Q: The target is a Clostridia antitoxin, an MntA family adenylyltransferase of a type VII toxin-antitoxin system: YMMNNTEIIKVIHDIFTRDDIDACYIFGSFLTSRFTEQSDIDIAIVGNIELEDRLYIEGILEEKLNRSIDLVNIEELPKNIQLQIVSRNKKIIFKENENTDRYLYELDTWYKEDYPFWLKLQREMGYEVQ

The starting binder is an antibody Fv: VH: QVQLVQSGAEVKKPGASVKVSCKASGYFFLVFYIHWVRQAPGQGLEWMGYILPFDGDTKYNEKFKGKATMTSDTSASTAYMELSSLRSDDTAVYYCARLPSPYEGPKAYWGQGTTVTVSS VL: DIVMTQSPSTLSASVGDRVTITCKASQSISDYLAWYQQKPGKAPKLLISDASTLQSGVPSRFSGSGSGTEFTLTISSLQPDDFATYFCQQEYSDPRTFGQGTKLEIK

Modelled complex:
Amino acid sequence: YMMNNTEIIKVIHDIFTRDDIDACYIFGSFLTSRFTEQSDIDIAIVGNIELEDRLYIEGILEEKLNRSIDLVNIEELPKNIQLQIVSRNKKIIFKENENTDRYLYELDTWYKEDYPFWLKLQREMGYEVQ
Amino acid sequence: QVQLVQSGAEVKKPGASVKVSCKASGYFFLVFYIHWVRQAPGQGLEWMGYILPFDGDTKYNEKFKGKATMTSDTSASTAYMELSSLRSDDTAVYYCARLPSPYEGPKAYWGQGTTVTVSS
Amino acid sequence: DIVMTQSPSTLSASVGDRVTITCKASQSISDYLAWYQQKPGKAPKLLISDASTLQSGVPSRFSGSGSGTEFTLTISSLQPDDFATYFCQQEYSDPRTFGQGTKLEIK
């Protein structure tokens, strides 16, 4: 039995419906033409979860979804990657509260103040940037 | 505090076009969908489509494909909806909104509405 | 498209009455349903999201229940400010769809 993408999203939503998770994003190949039965599922969260709990949640998700799961705290990623994740609209959970307001405000500030410089630097080094 | 402020009322003749604006403030404009909803006089609400400002991703209700064109200007934090080849049955109030969903959050934010009147 | 059907279309009631408005979906939408109040010349006001979650600033006399295909909005003791049109909206998928509305009138 193979889960379709809607079923996968529901499993993830149900597991991440918890007080210590303010937002949950799926990113990477999910919902792209490259997503297969063997593909990993990449999940980024806004919230304060201990490492032990993250590993536990990864294990439950891997068992339920029969796939590798990569679960990260979004703030641990580079700012440009954070922007791509939140902009790709794969919000599985999004609480509109003080924590998400603060997080998105800080990322918006970085986008307005720093992203143009970061982008110029990438192009000067010969990297292709969107 | 999230606000969506729309352009003013328009009176148009059949065959003309109209472009309604929706200026957003109080949140990160790029990363939330802006939905467009119409309400004809005495009628219910009808979803027209959305745009995501980040990359211009749009989806249209099939009823409005070819009629409505949704765009955005990220530097101005403003979404636009253009209606072409106006007819009298295009007379309605047009709203921009952030709508609740598991993917967009539990709250709604509506513009004040823009009345478009099409008469000869 | 998910069709949302409200009943009744018009409801006459008096201040202090308990009123119930029903919304039916053409397929299961889990608990992904919103309720709006709309007064003439105004944008819709969100009352309830996720079938039962009351929005901040909305009086506790409003409540929502249901899951799957059937949902209800209940006003436990009708107040003069509650005479308005009410819409349900499914939050489940695009195209987003709305019920046709229920006009709540003073008796």
């Amino acid at each position: 039995y193979m889960m379709n993408n809607t079923e996968i999203i529901k499993v993830i939503h149900d597991i991440f419906t918890r007080d210590d998770i303010d937002a949950c994003y799926i990113f990477g190949s999910f919902l792209t033409s490259r997503f297969t039965e063997q593909s990993d599922i990449d999940i980024a969260i806004v919230g304060n979860i201990e490492l032990e709990d993250r590993l536990y949640i990864e294990g439950i998700l891997e068992e339920k979804l029969n796939r590798s799961i990569d679960l990260v705290n979004i703030e641990e990623l580079p700012k440009n990657i954070q922007l791509q994740i939140v902009s790709r609209n794969k919000k599985i959970i999004f609480k509109e509260n003080e924590n998400t307001d603060r997080y998105l405000y800080e990322l918006d500030t970085w986008y307005k103040e720093d992203y143009p410089f970061w982008l110029k630097l990438q192009r000067e080094m010969g990297y292709e940037v969107q | 505090q999230v606000q969506l402020v729309q352009s003013g009322a328009e009176v148009k003749k059949p065959g003309a076009s109209v472009k309604v604006s929706c200026k957003a403030s109080g949140y990160f404009f790029l990363v939330f969908y802006i939905h467009w909803v119409r309400q004809a006089p005495g009628q219910g609400l009808e979803w027209m489509g959305y745009i995501l400002p980040f990359d211009g991703d749009t989806k249209y209700n099939e009823k409005f494909k070819g009629k409505a064109t949704m765009t955005s200007d990220t530097s101005a934090s403003t979404a636009y909806m253009e209606l072409s080849s106006l007819r009298s049955d295009d007379t309605a109030v047009y709203y921009c909104a952030r709508l609740p969903s598991p993917y967009e959050g539990p709250k709604a934010y509506w513009g004040q509405g823009t009345t478009v009147t099409v008469s000869s | 498209d998910i069709v949302m059907t409200q009943s009744p279309s018009t409801l006459s009631a008096s201040v202090g009455d308990r009123v119930t408005i029903t919304c039916k979906a053409s397929q299961s939408i889990s608990d992904y349903l919103a309720w709006y109040q709309q007064k003439p010349g105004k944008a819709p006001k969100l009352l309830i999201s996720d079938a039962s979650t009351l929005q901040s600033g909305v009086p506790s006399r409003f409540s929502g229940s249901g899951s799957g295909t059937e949902f209800t909005l209940t006003i436990s003791s009708l107040q003069p400010d509650d005479f308005a049109t009410y819409f349900c909206q499914q939050e489940y998928s695009d195209p987003r769809t709305f019920g046709q509305g229920t006009k709540l009138e003073i008796k």

Where do they meet?

A: The heavy chain (HC) covers a helical target patch including L83, V86, L104 and Y111, plus the stretch from K91 to E96. Binder residues are marked HC or LC (light chain) and numbered sequentially along each chain. All structures and binding effects here are computed rather than measured, and may be mistaken.

Q: Does HC V31->I do anything to binding?

A: Yes, it is predicted to weaken it. Valine rests against target V86 and S87, with a backbone hydrogen bond to K91. Isoleucine cannot be placed reliably, so the cause is unclear.

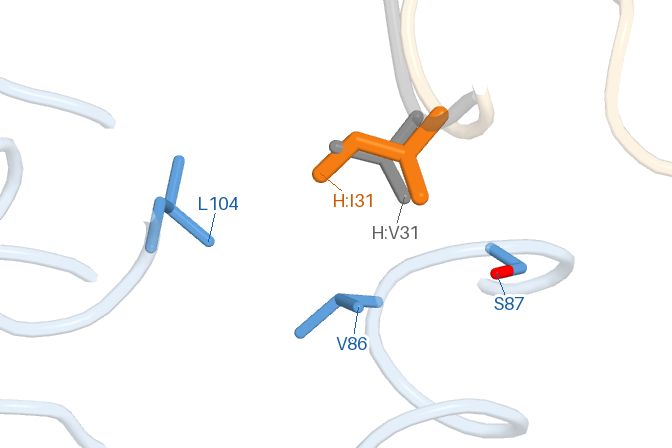
HC V31->I, with the old side chain gray, the new one orange, and target V86, S87 and L104 blue. These views use one predicted model apiece and draw its polar contacts as dashes; some don't hold up in repeat predictions, and the text doesn't count them.

Q: Would LC Y92->F beat the starting design?

A: Probably not; they are predicted to be even. Tyrosine only grazes target T6 and phenylalanine makes no lasting contact, so little seems at stake.

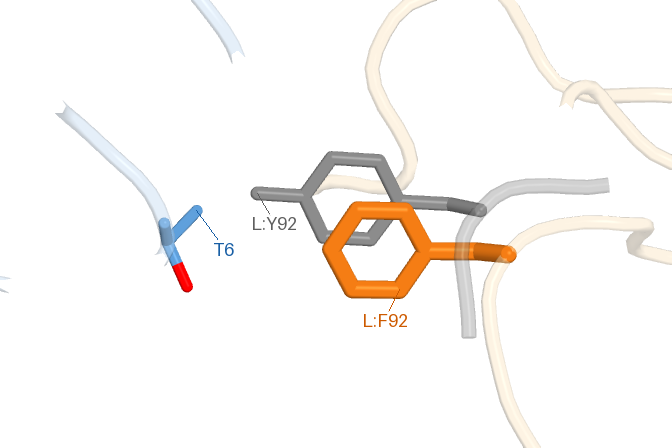
LC Y92->F with target T6.

Q: What is the expected outcome of HC P106->E?

A: Probably improved binding, making this the best design so far. Proline just brushes target F94 and E96, whereas glutamate lies against F94 and forms a salt bridge with K91. Neighboring contacts shift too, but pairing with the positive lysine plausibly explains the gain.

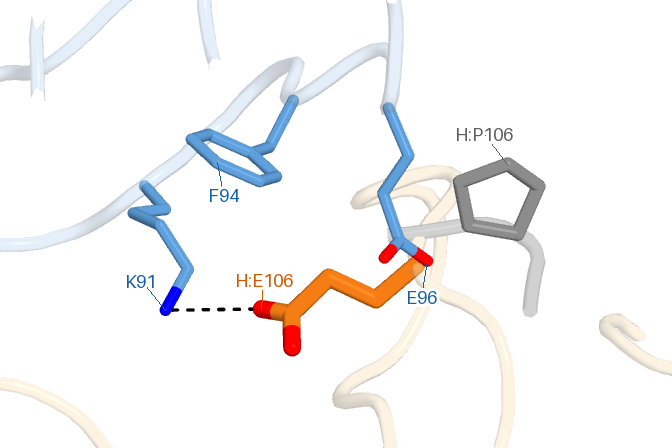
HC P106->E with target K91, F94 and E96.

Q: From there, does HC E106->T affect binding?

A: Yes, modelled binding weakens. Short, uncharged threonine loses both the salt bridge to target K91 and the contact with F94, so glutamate stays.

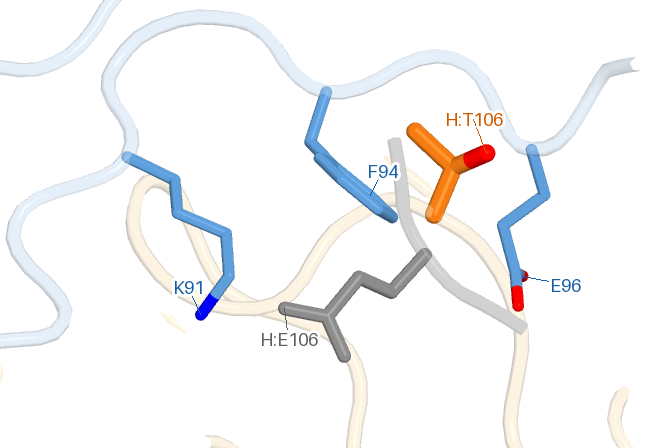
HC E106->T with target K91, F94 and E96.

Q: If built, would HC L30->Y beat the best design so far?

A: Probably not; it is predicted to fall far short. Tyrosine keeps leucine's contact with target Y111 and adds L83, but target R88 loses its contact with HC F54 and its salt bridge with HC D55. The larger ring may displace that neighboring loop.

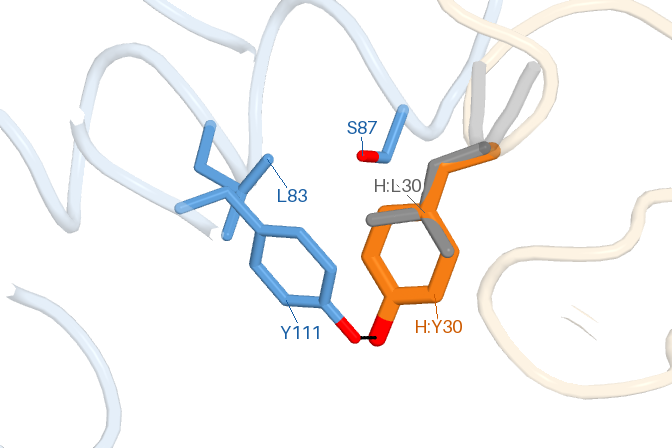
HC L30->Y with target L83, S87 and Y111.

Q: What should we expect from HC E104->S?

A: Better predicted binding, and the change is carried forward. Serine keeps the backbone-to-backbone hydrogen bond with target F94 while giving up glutamate's packing and salt bridge with K91. Those losses don't explain a gain, though with HC E106 already paired to that lysine, a second nearby negative charge may be a burden.

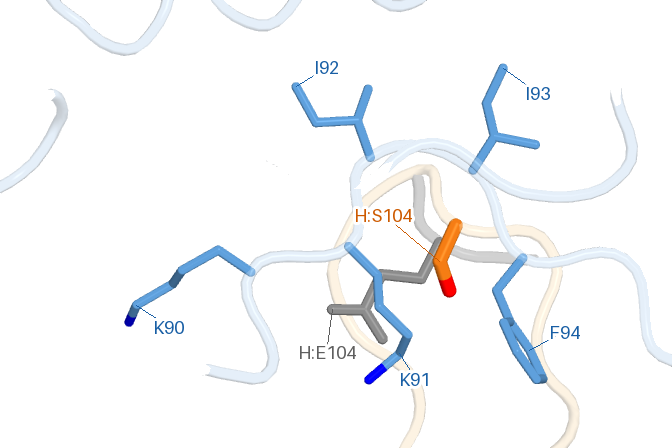
HC E104->S with target K90 through F94.

Q: Does HC E106->R make a difference?

A: Yes, it greatly weakens predicted binding. Glutamate's contacts with target K91 and F94 give way to a glancing touch on E96, and HC Y103 loses its hydrogen bonds to target K10 and H13. Arginine's positive charge is probably repelled by K91.

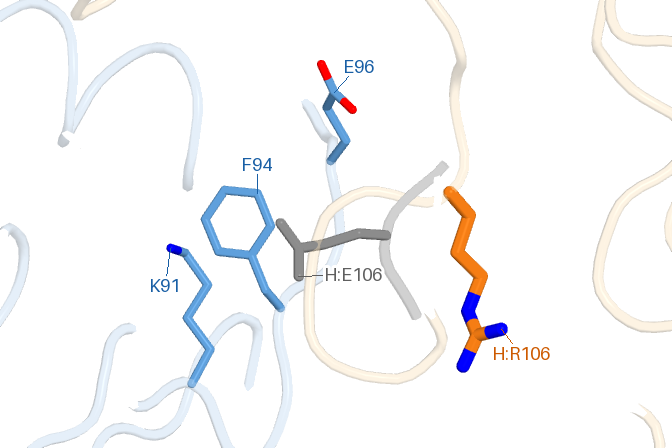
HC E106->R with target K91, F94 and E96.

Q: Would HC F32->H outdo the best design so far?

A: Probably not; it is expected to bind less well. Phenylalanine touches target F94 and L104, while histidine reaches only F94. A smaller, more polar ring seems less suited to this hydrophobic spot.

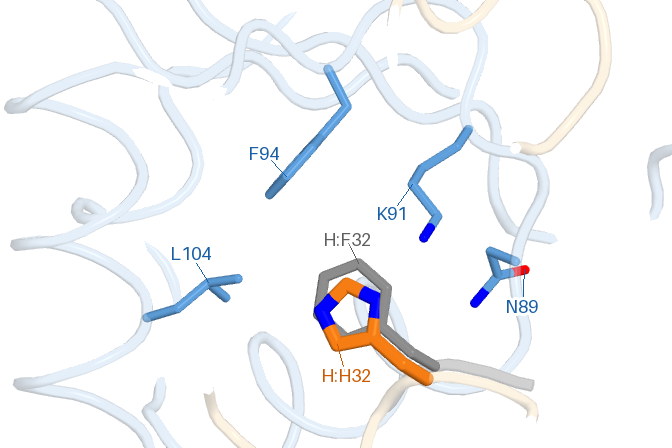
HC F32->H with target N89, K91, F94 and L104.

Q: What is the prediction for HC E106->Y?

A: Probably much diminished binding. Tyrosine still lies against target K91 and F94 and adds E96, but the salt bridge goes, as does the backbone hydrogen bond from HC Y103 to target H13. Extra bulk apparently cannot replace the charge.

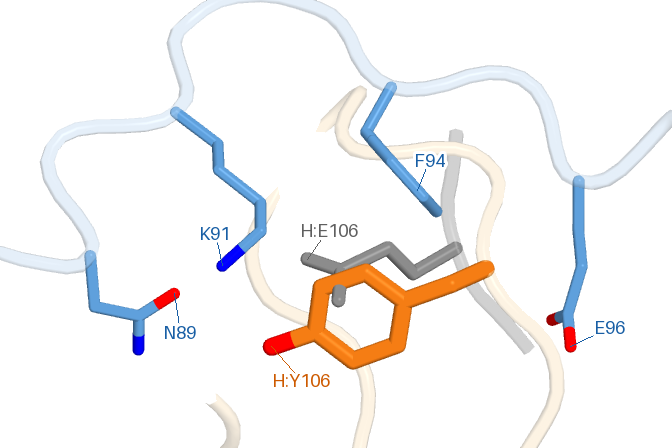
HC E106->Y with target N89, K91, F94 and E96.

Q: Does HC Y103->W alter binding at all?

A: Not really; it is predicted to be neutral, so tyrosine stays. Both rings rest on target H13, with a backbone hydrogen bond to it. Tryptophan loses tyrosine's packing and hydrogen bond with K10, and LC Y32 leaves target T6. The contacts don't show why this costs so little.

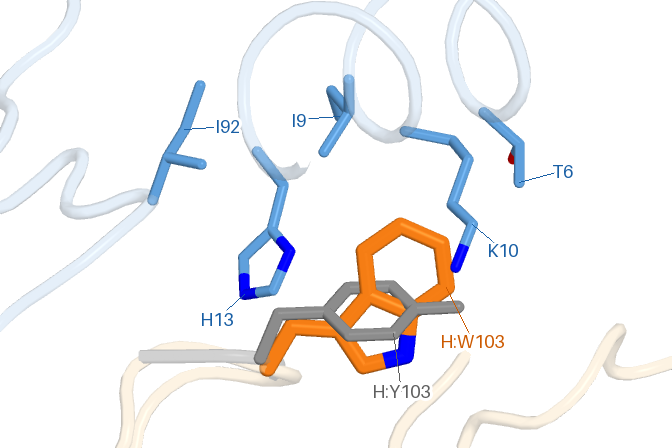
HC Y103->W with target T6, I9, K10, H13 and I92.

Q: Would a design with HC F32->A come out ahead?

A: Probably not; its computed binding is weaker. Alanine's methyl group reaches neither target F94 nor L104. Together with histidine's result, this suggests the position needs a large nonpolar side chain.

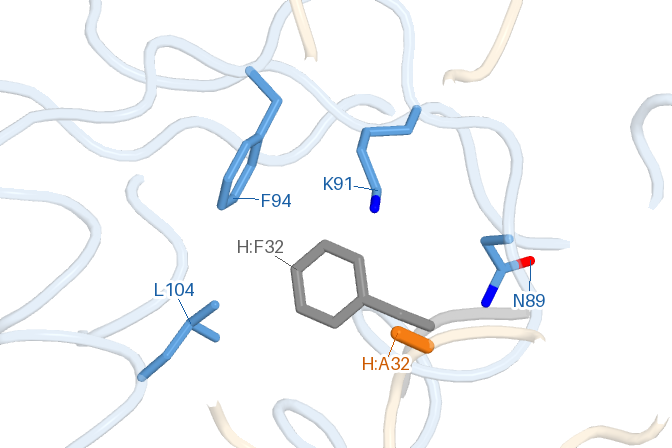
HC F32->A with target N89, K91, F94 and L104.

Q: How is LC D31->M expected to fare?

A: Predicted binding drops. Aspartate forms a salt bridge with target K10, while neutral methionine finds no stable partner. HC Y103 also loses its hold on K10, so the aspartate may help position that lysine.

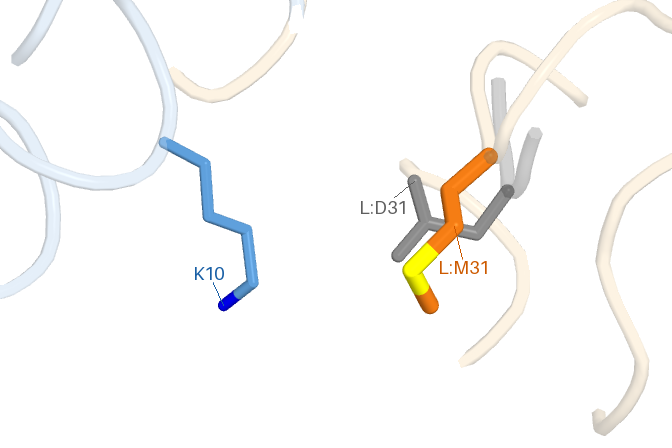
LC D31->M with target K10.

Q: Does HC E106->I have any effect?

A: Yes, it weakens modelled binding. Isoleucine preserves the packing against target K91 and F94, and other binder residues gain contacts with K91, but the salt bridge is gone. This again points to the value of the negative charge.

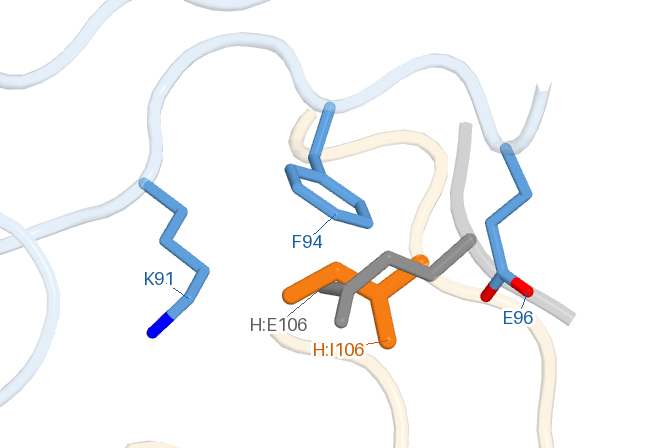
HC E106->I with target K91, F94 and E96.

Q: Would LC S30->Y beat the best design so far?

A: Most likely, yes; it is predicted to bind better and is kept. Serine hydrogen bonds to target K10, whereas tyrosine bonds to N4 and rests on T6. HC Y103 trades its hydrogen bond to target K10 for contact with I9, and LC Y32 gains a hydrogen bond to target T6. The longer side chain seems to broaden the grip on the target's N-terminal region.

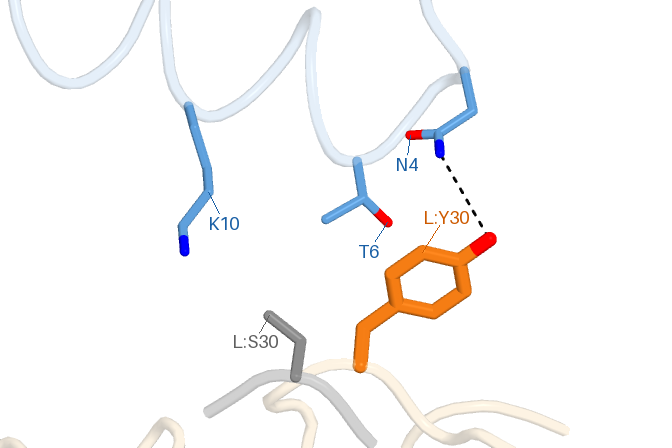
LC S30->Y with target N4, T6 and K10.

Q: What outcome is expected for HC Y109->I?

A: Much weaker predicted binding. Tyrosine lies against target E96 and hydrogen bonds to it, while isoleucine, shorter and lacking a hydroxyl, does neither. The backbone bond with target F94 also moves from HC S104 to HC G105 and HC E106, suggesting that the CDR-H3 loop slips.

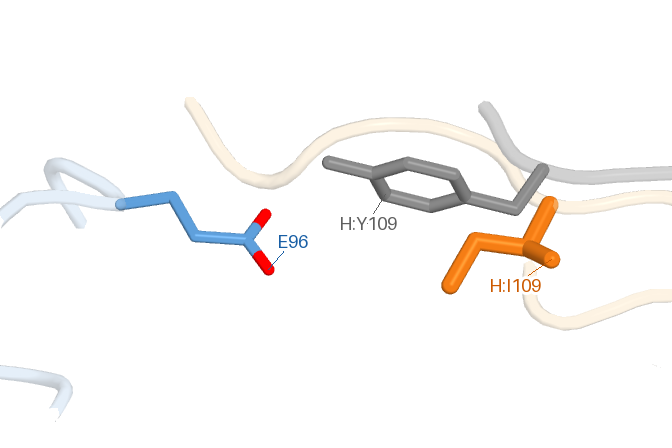
HC Y109->I with target E96.

Q: Does HC F54->N matter for binding?

A: Yes, it is predicted to weaken it. Phenylalanine covers target L83 and S87. Asparagine stays against S87 and adds a hydrogen bond there, but that apparently does not repay the lost hydrophobic contact with L83.

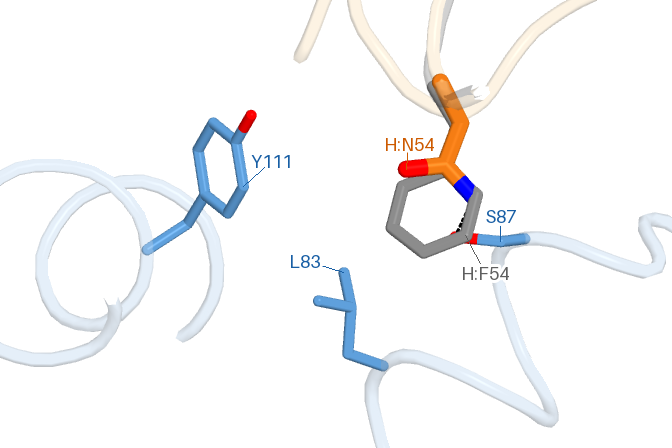
HC F54->N with target L83, S87 and Y111.

Q: Which design ranks highest overall?

A: The one combining HC P106->E, HC E104->S and LC S30->Y, which is predicted to bind far better than the start, with a confidently modelled interface. Its sequence is: VH: QVQLVQSGAEVKKPGASVKVSCKASGYFFLVFYIHWVRQAPGQGLEWMGYILPFDGDTKYNEKFKGKATMTSDTSASTAYMELSSLRSDDTAVYYCARLPSPYSGEKAYWGQGTTVTVSS VL: DIVMTQSPSTLSASVGDRVTITCKASQSIYDYLAWYQQKPGKAPKLLISDASTLQSGVPSRFSGSGSGTEFTLTISSLQPDDFATYFCQQEYSDPRTFGQGTKLEIK

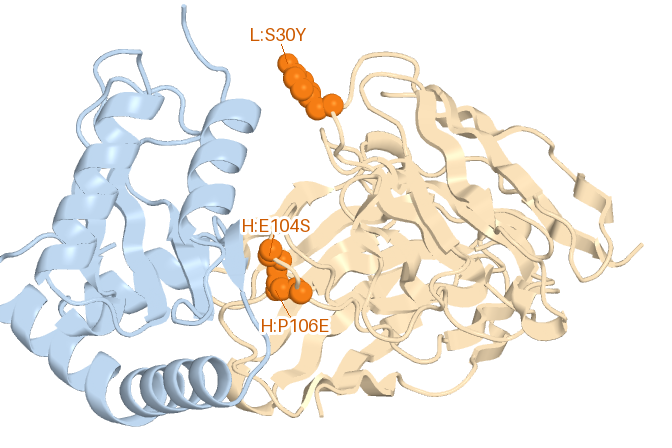
The whole final complex, with the target pale blue, the binder pale orange, and side chains that differ from the start as orange spheres.

Q: What does this target want from a binder?

A: The predictions favor an acidic partner for each of two target lysines: HC E106 for K91 and LC D31 for K10. They also favor a hydrogen-bonding tyrosine, HC Y109, at target E96, which forms a salt bridge with HC R98 as well. Small, neutral HC S104 suits the backbone pairing with target F94, and LC Y30 has the reach for target N4 and T6.

On the hydrophobic surface they favor nonpolar rings, HC F32 against target F94 and L104, and HC F54 against target L83, alongside aliphatic HC L30 and HC V31. HC F28 also sits there, though no variant tests it.

They argue against enlarging HC L30 or HC V31, making those two rings smaller or polar, removing the ring of HC Y109, or giving up either acidic partner, above all by putting a bulky or positive side chain in place of HC E106.